The target is the ATP-dependent Clp protease adapter ClpS from Mycoplana.

Target sequence: MSNKDTAVSPKAAAKLQRPRLYKVILINDDYTPREFVILVLRAVFRMSEDAGYRVMMTAHKMGTCVVVVCARDIAETKATEAVDLAKEAGFPLLFTTEPEG

Starting nanobody, numbered sequentially along the chain: DVQLVESGGGLVQPGGSLRLSCAASGDTSLIYEMGWYRQAPGKQRELVATINLDGSTTYADSVKGRFTISRDNAKNTVYLQMNSLRPEDTAVYYCNAKGLSTRRGNVDYWGQGTLVTVSS

Modelled complex:
């Protein structure tokens, strides 16, 4: 009687984990103008001006603010894009990524 | 895209004054800096003055104390007040705006220029 499930069960493989989500986190700094932070949030993360203001103010008050939760590759791409735009404009604005959960 | 239109250039005697205007139109929502550059015949384009979103300004050393940049946000317009003009200020003056673009990185927009001639 041969082994039916010695490698990987098709049903177990189909139930493999969902992709882990990642947070993009805005880090407060004392050098980047508030209005510029809002522009980056609007340009890269497609926020409204009001939503961008709230995220910026949360980071100002709490030190950090979660901007979005998404797939890892999207989170890393968006964070890098935002940091690069700020760097080219001459500001030390920082976005980081970390797993959710 | 953004279009920039300069006005206010002309002929003026040494010691005189002119005020340049630059009106921005189009998709101006992501502009974070505006400024003025100038180019004299046979020379490289050089920075004259900038103004950022927070209202902070920079000036070339050659114009400090004589030129003032200002902005009217309601009109999307920047101004360059040029006082105590000298013959060496003779140049084509160009408006510049810097904006964010996720497709192209940061983008410089340029106007067509307005001629300022300082001569007796």
């Amino acid at each position: 009687m041969s082994n039916k499930d010695t490698a990987v069960s098709p049903k177990a493989a189909a139930k493999l984990q969902r992709p882990r989500l990642y947070k993009v986190i805005l880090i407060n700094d004392d050098y980047t103008p508030r209005e510029f932070v809002i522009l980056v949030l609007r340009a890269v993360f497609r926020m409204s001006e009001d939503a961008g203001y709230r995220v910026m103010m949360t980071a100002h008050k709490m030190g950090t603010c979660v901007v979005v939760v998404c797939a890892r590759d999207i989170a890393e791409t968006k964070a890098t894009e935002a940091v690069d735009l700020a760097k080219e404009a001459g500001f030390p604005l920082l976005f980081t990524t970390e797993p959710e959960g | 895209d953004v279009q920039l239109v300069e006005s206010g250039g002309g002929l003026v005697q040494p010691g005189g004054s002119l005020r340049l205007s630059c009106a921005a139109s189009g998709d101006t929502s992501l502009i974070y800096e505006m400024g003025w550059y100038r180019q004299a015949p046979g020379k490289q384009r050089e920075l004259v003055a900038t103004i950022n979103l927070d209202g902070s300004t920079t000036y070339a050393d050659s114009v400090k104390g004589r030129f003032t940049i200002s902005r009217d946000n309601a009109k999307n317009t920047v101004y360059l007040q040029m006082n105590s003009l000298r013959p060496e200020d003779t140049a084509v003056y160009y408006c510049n705006a810097k904006g964010l673009s996720t497709r192209r990185g940061n983008v410089d927009y340029w106007g067509q220029g307005t001629l300022v001639t300082v001569s007796s």

All structures and outcomes described here were computed, and none was measured.

## Mutant 1: N106V

N106V gave much higher predicted affinity than the starting design. In CDR3, N106 had hydrogen-bonded to the backbone of target L85. Valine gave up that bond, kept the backbone hydrogen bond and packing with target E88, and added packing against A89. A compact nonpolar group apparently suited this helix surface better, even though binder L100 lost contact with target A43. This mutant became the reference.

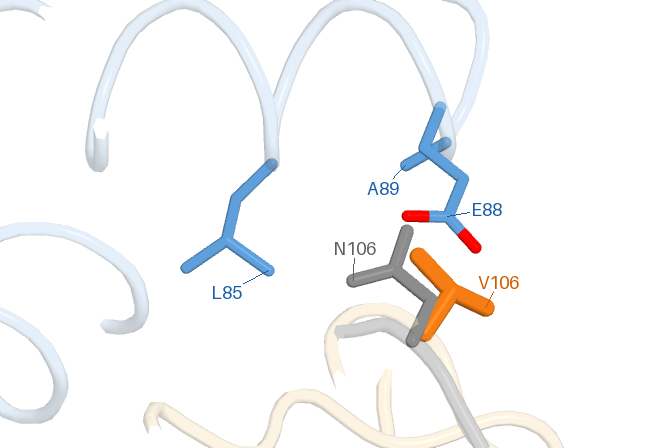
N106V beside target L85, E88 and A89, with the old side chain gray, the new one orange and target residues blue. Each close-up shows one of several predicted models, with close polar atoms joined by dashes; the text goes by what most predictions agree on, which may be fewer bonds.

## Mutant 2: L100W/T102Q/G105T

The L100W/T102Q/G105T mutant was predicted to bind far less tightly than the reference. In CDR3, L100 had rested on target F36, L39 and V40, T102 had met V44, and G105 had grazed L85 and E88. The mutant could not be placed reliably. Each substitution added bulk, so crowding was plausible, but none could be singled out.

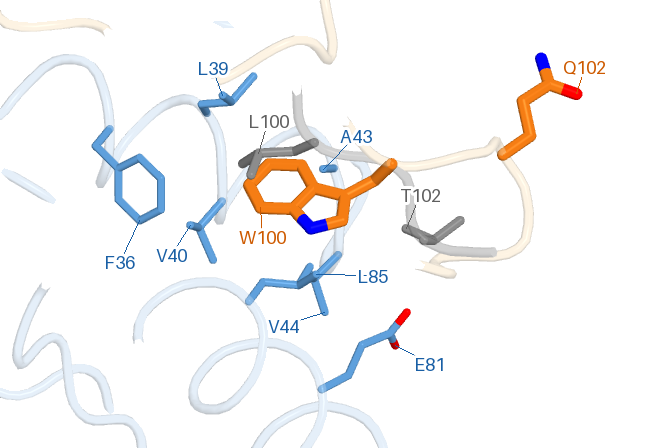
L100W and T102Q with target F36, L39, V40, V44 and L85.

## Mutant 3: T102W

With T102W, the modelled complex seemed more loosely bound. Threonine had packed against target V44, whereas tryptophan only brushed A43, R46, K78 and E81. The large ring probably could not settle beside V44, and a new contact between binder L100 and target L85 did not compensate.

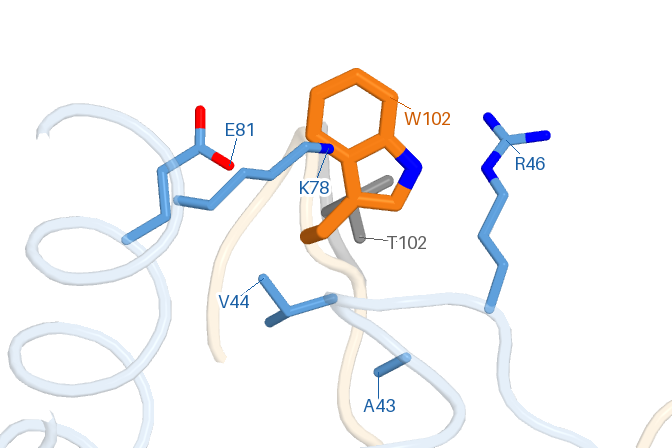
T102W among target A43, V44, R46, K78 and E81.

## Mutant 4: S29N/L100A/T102V

S29N/L100A/T102V greatly loosened the binder's predicted hold. In the reference, S29 in CDR1 made a backbone hydrogen bond to target R42, while L100 and T102 covered nonpolar residues on the same helix. No dependable binding mode emerged for the mutant. Alanine would leave much of the leucine's space empty, although the combination did not isolate that effect.

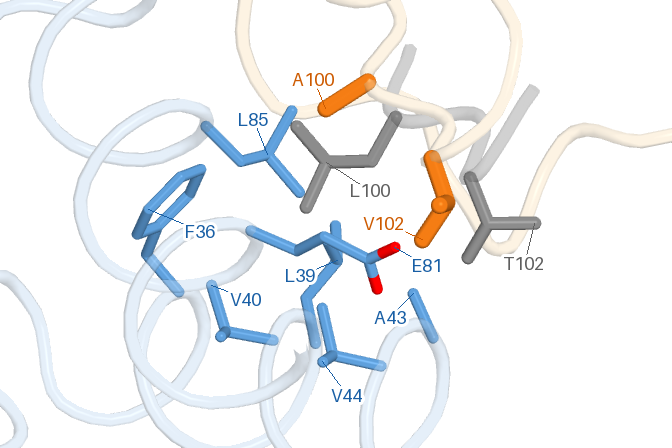
L100A and T102V with target F36, L39, V40 and V44.

## Mutant 5: L100I

According to the prediction, L100I probably lowered affinity. Isoleucine kept leucine's contacts with target F36, L39 and V40 and also reached A43, so lost contacts did not explain the decline. The two side chains are equal in size, which suggested that branching next to the backbone fitted less well.

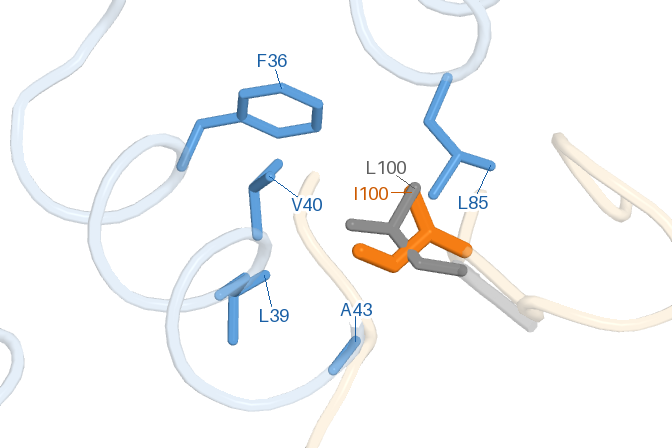
L100I against target F36, L39, V40 and A43.

## Mutant 6: L100F

L100F had much lower predicted affinity than the reference. Phenylalanine retained target F36, L39 and V40 and extended to A43 and L85. Touching more of the target brought no benefit, perhaps because a flat, rigid ring matched the space between these helices poorly.

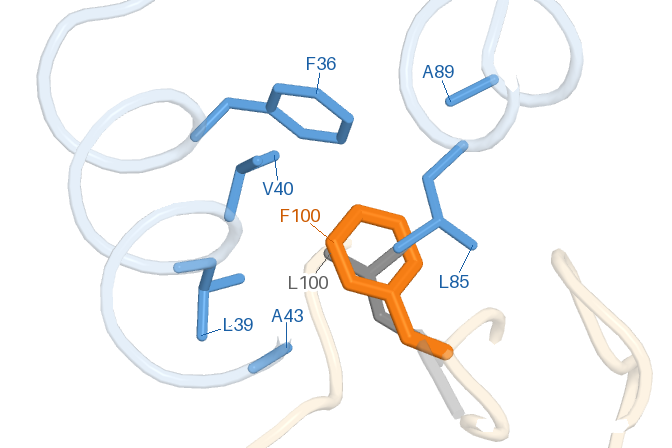
L100F among target F36, L39, V40, A43 and L85.

## Mutant 7: G105P

The G105P mutant was expected to bind far more weakly than the reference. Glycine had made only glancing contact with target L85 and E88, and with proline the binder's placement became uncertain. Proline restricts the backbone and lacks an amide hydrogen, so it may have prevented the CDR3 shape that presented neighboring V106.

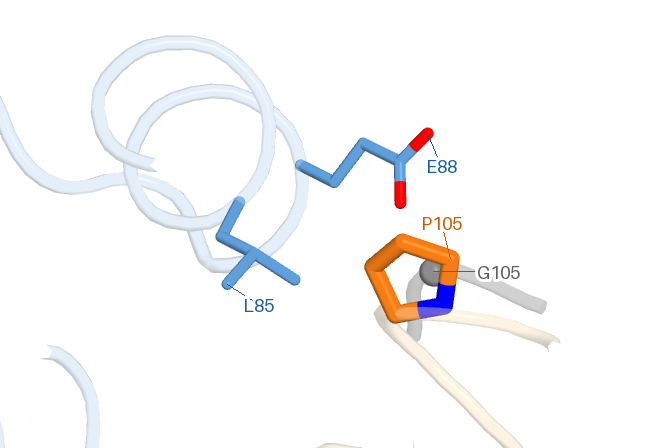
G105P near target L85 and E88.

## Mutant 8: Y32M

With Y32M, the complex appeared much more loosely bound in the prediction. This CDR1 tyrosine had spanned target F36 and A89. Methionine kept only F36, and binder L100 also lost contact with target V40. The broad ring likely bridged the helices and supported nearby packing in a way that a flexible chain could not.

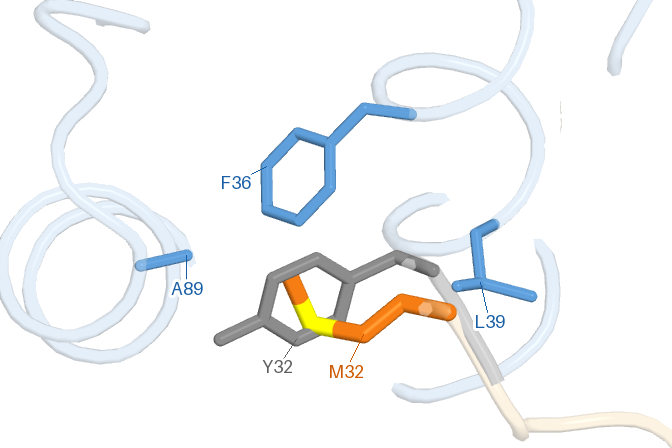
Y32M with target F36, L39 and A89.

## Mutant 9: L30Y/Y32L/S101M

L30Y/Y32L/S101M sharply weakened the computed hold on the target. Binder L30 had lain against target A43, Y32 against F36 and A89, and S101 lightly against L85. The mutant had no trustworthy pose. Removing the ring at position 32 echoed Y32M, but the added bulk at 30 or 101 could also have contributed.

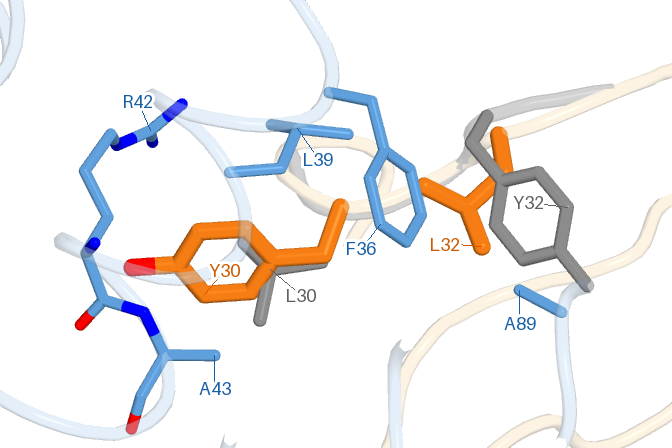
L30Y and Y32L, laid onto the reference pose, with target F36, A43 and A89.

## Mutant 10: L100M

The model indicated that L100M probably reduced affinity by a large margin. Methionine preserved the contacts with target F36, L39 and V40 and added L85. As with isoleucine and phenylalanine, the contacts did not account for the loss. Together these mutants suggested that the site needed leucine's particular shape as well as its nonpolar character.

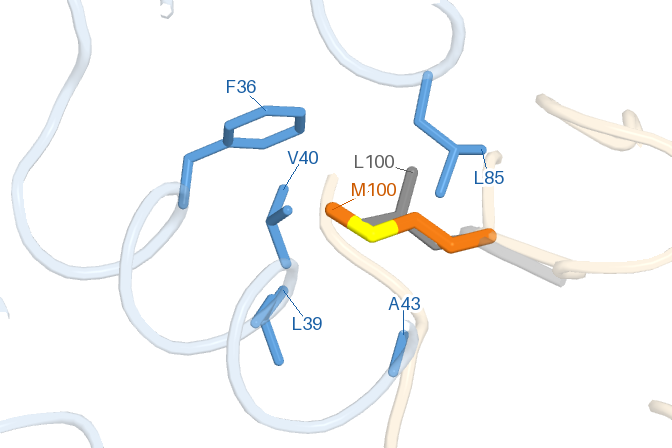
L100M against target F36, L39, V40 and L85.

## Mutant 11: L53V

L53V showed higher predicted affinity than the reference. At this CDR2 position, valine packed against target E35 and L39 as leucine had, while neighboring binder D54 gained contact with target P33. The shorter side chain may have let the loop sit closer to the start of the helix. L53V joined N106V in the reference.

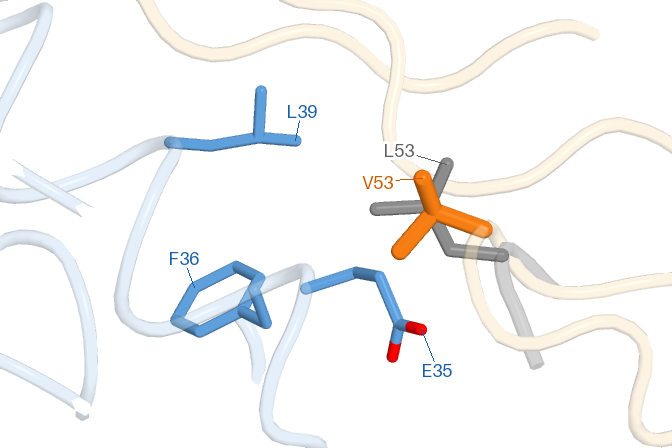
L53V beside target E35, F36 and L39.

## Mutant 12: V106L

The V106L mutant was predicted to bind much less tightly than the reference. Valine had packed against target E88 and A89, with a backbone hydrogen bond to E88, but leucine left the complex without a reliable pose. Since valine had also outperformed asparagine, this spot seemed to favor a short, nonpolar side chain branched close to the backbone.

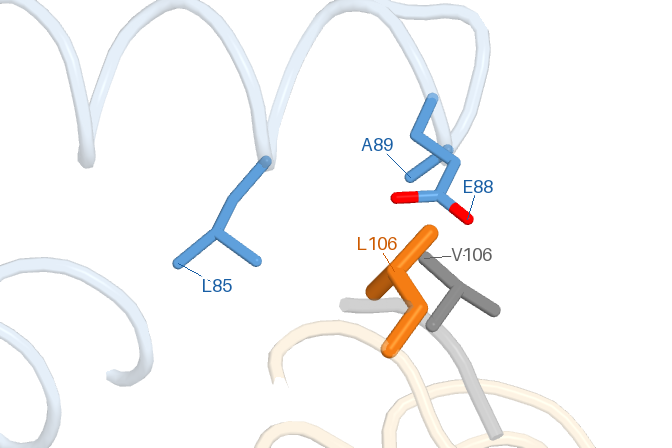
V106L near target L85, E88 and A89.

## Mutant 13: T102A

With T102A, the modelled complex seemed more tightly bound. Threonine had contacted target A43 and V44 in the current reference, and alanine kept only V44. Taken with T102W, this suggested a tight space in which a methyl group was enough and additional bulk got in the way. T102A was carried forward.

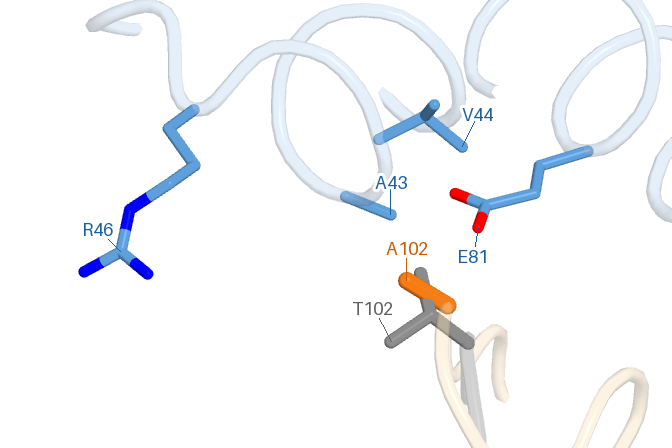
T102A with target A43, V44, R46 and E81.

## Mutant 14: D54E

D54E loosened the binder's predicted hold. Aspartate in CDR2 had packed against target P33. Glutamate kept that contact, added packing on E35 and hydrogen-bonded to the backbone of R34 and E35, while binder V53 lost a contact with target F36. The longer side chain may have shifted the loop or brought its negative charge too near target E35, offsetting the new bonds.

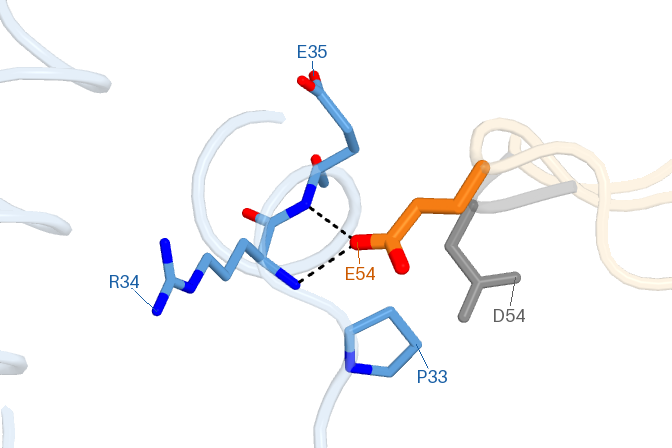
D54E beside target P33, R34 and E35.

## Mutant 15: N52R/S56R/R103T

By the prediction, N52R/S56R/R103T probably raised affinity. In CDR2, N52 had only skimmed target F91, whereas arginine packed against it. Binder positions 56 and 103 made no consistent target contact before or after, and V53 lost its contact with target F36. Arginine's long chain and flat charged tip can pair well with an aromatic ring, but N52R was not tested alone and could not take the credit. All three substitutions entered the reference.

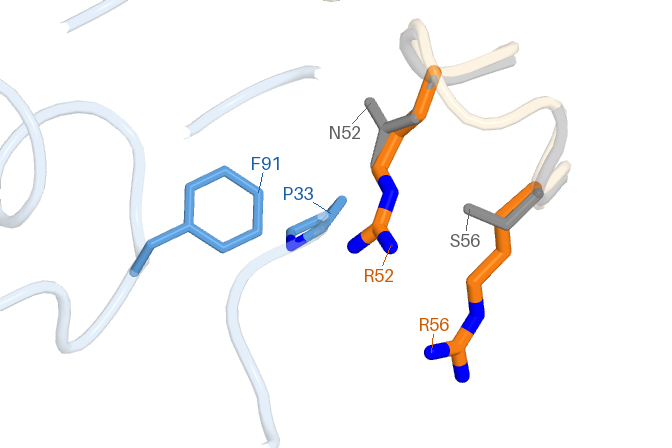
N52R and S56R with target P33 and F91.

## Mutant 16: L100I

L100I, repeated in the updated reference, gave much lower predicted affinity. Isoleucine kept leucine's contacts with target F36, L39, V40 and L85 and again added A43. Binder S29 gained a hydrogen bond to target R42, but binder A102 lost its packing on V44. The altered branching may have nudged CDR3 out of position.

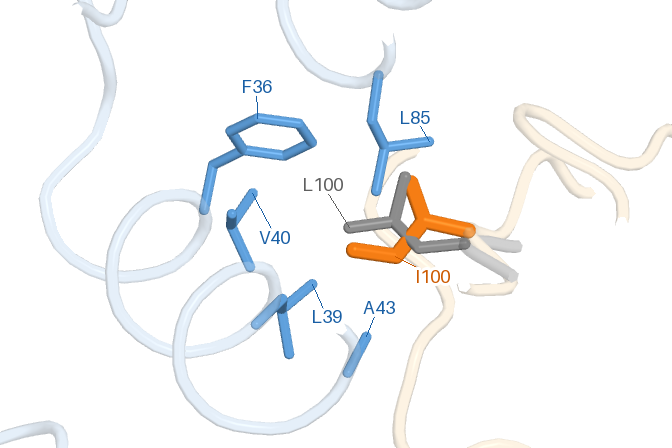
L100I among target F36, L39, V40, A43 and L85.

## Mutant 17: A102S

The A102S mutant was expected to bind about as tightly as the reference. Serine kept alanine's contact with target V44 and added a hydrogen bond to R46. It was apparently small enough to fit, though the bond may only have repaid the cost of taking its hydroxyl out of water. Alanine was retained.

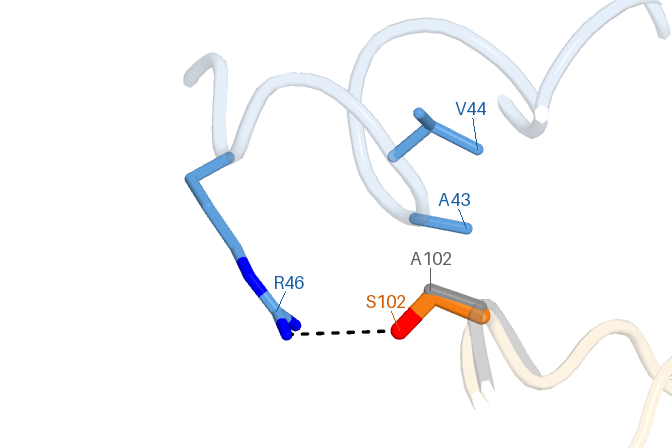
A102S with target A43, V44 and R46.

## The resulting design

The best design carried N52R/L53V/S56R/T102A/R103T/N106V. Its interface was modelled with confidence, and its predicted binding was far stronger than that of the starting nanobody.

Final sequence: DVQLVESGGGLVQPGGSLRLSCAASGDTSLIYEMGWYRQAPGKQRELVATIRVDGRTTYADSVKGRFTISRDNAKNTVYLQMNSLRPEDTAVYYCNAKGLSATRGVVDYWGQGTLVTVSS

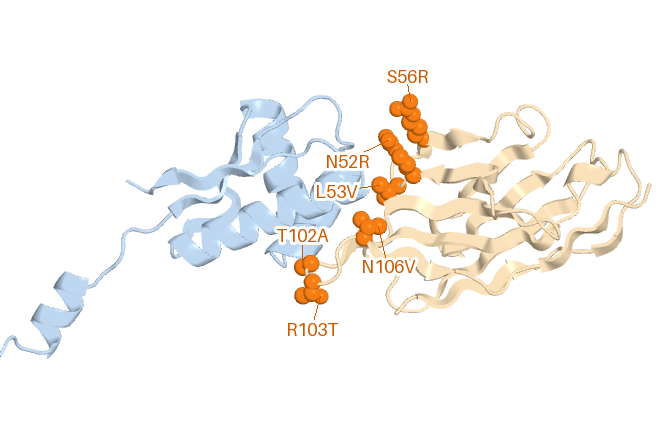
The whole final complex, with the target pale blue, the binder pale orange and side chains that differ from the start as orange spheres.

## What the predictions favored

The predictions favored closely fitted, mostly nonpolar packing across two target helices. Binder position 100 needed leucine against target F36, L39, V40 and L85. Position 32 did best with tyrosine spanning F36 and A89. Position 106 favored valine against E88 and A89, with a backbone hydrogen bond to E88. Position 102 called for a small residue, alanine or serine, beside V44.

Around that core, binder L30 covered target L39 and A43. CDR2 did best with valine at 53 against target E35 and aspartate at 54 against P33. Arginine at 52 met target F91, though its support came only from a combined mutant.

The predictions argued against replacing binder L100 even with similar residues, removing the ring at 32, adding bulk at 102, lengthening the side chain at 54 or 106, and placing proline at 105. Extra contacts and hydrogen bonds were a poor guide on their own, and shortening the side chains at 53 and 102 improved predicted binding.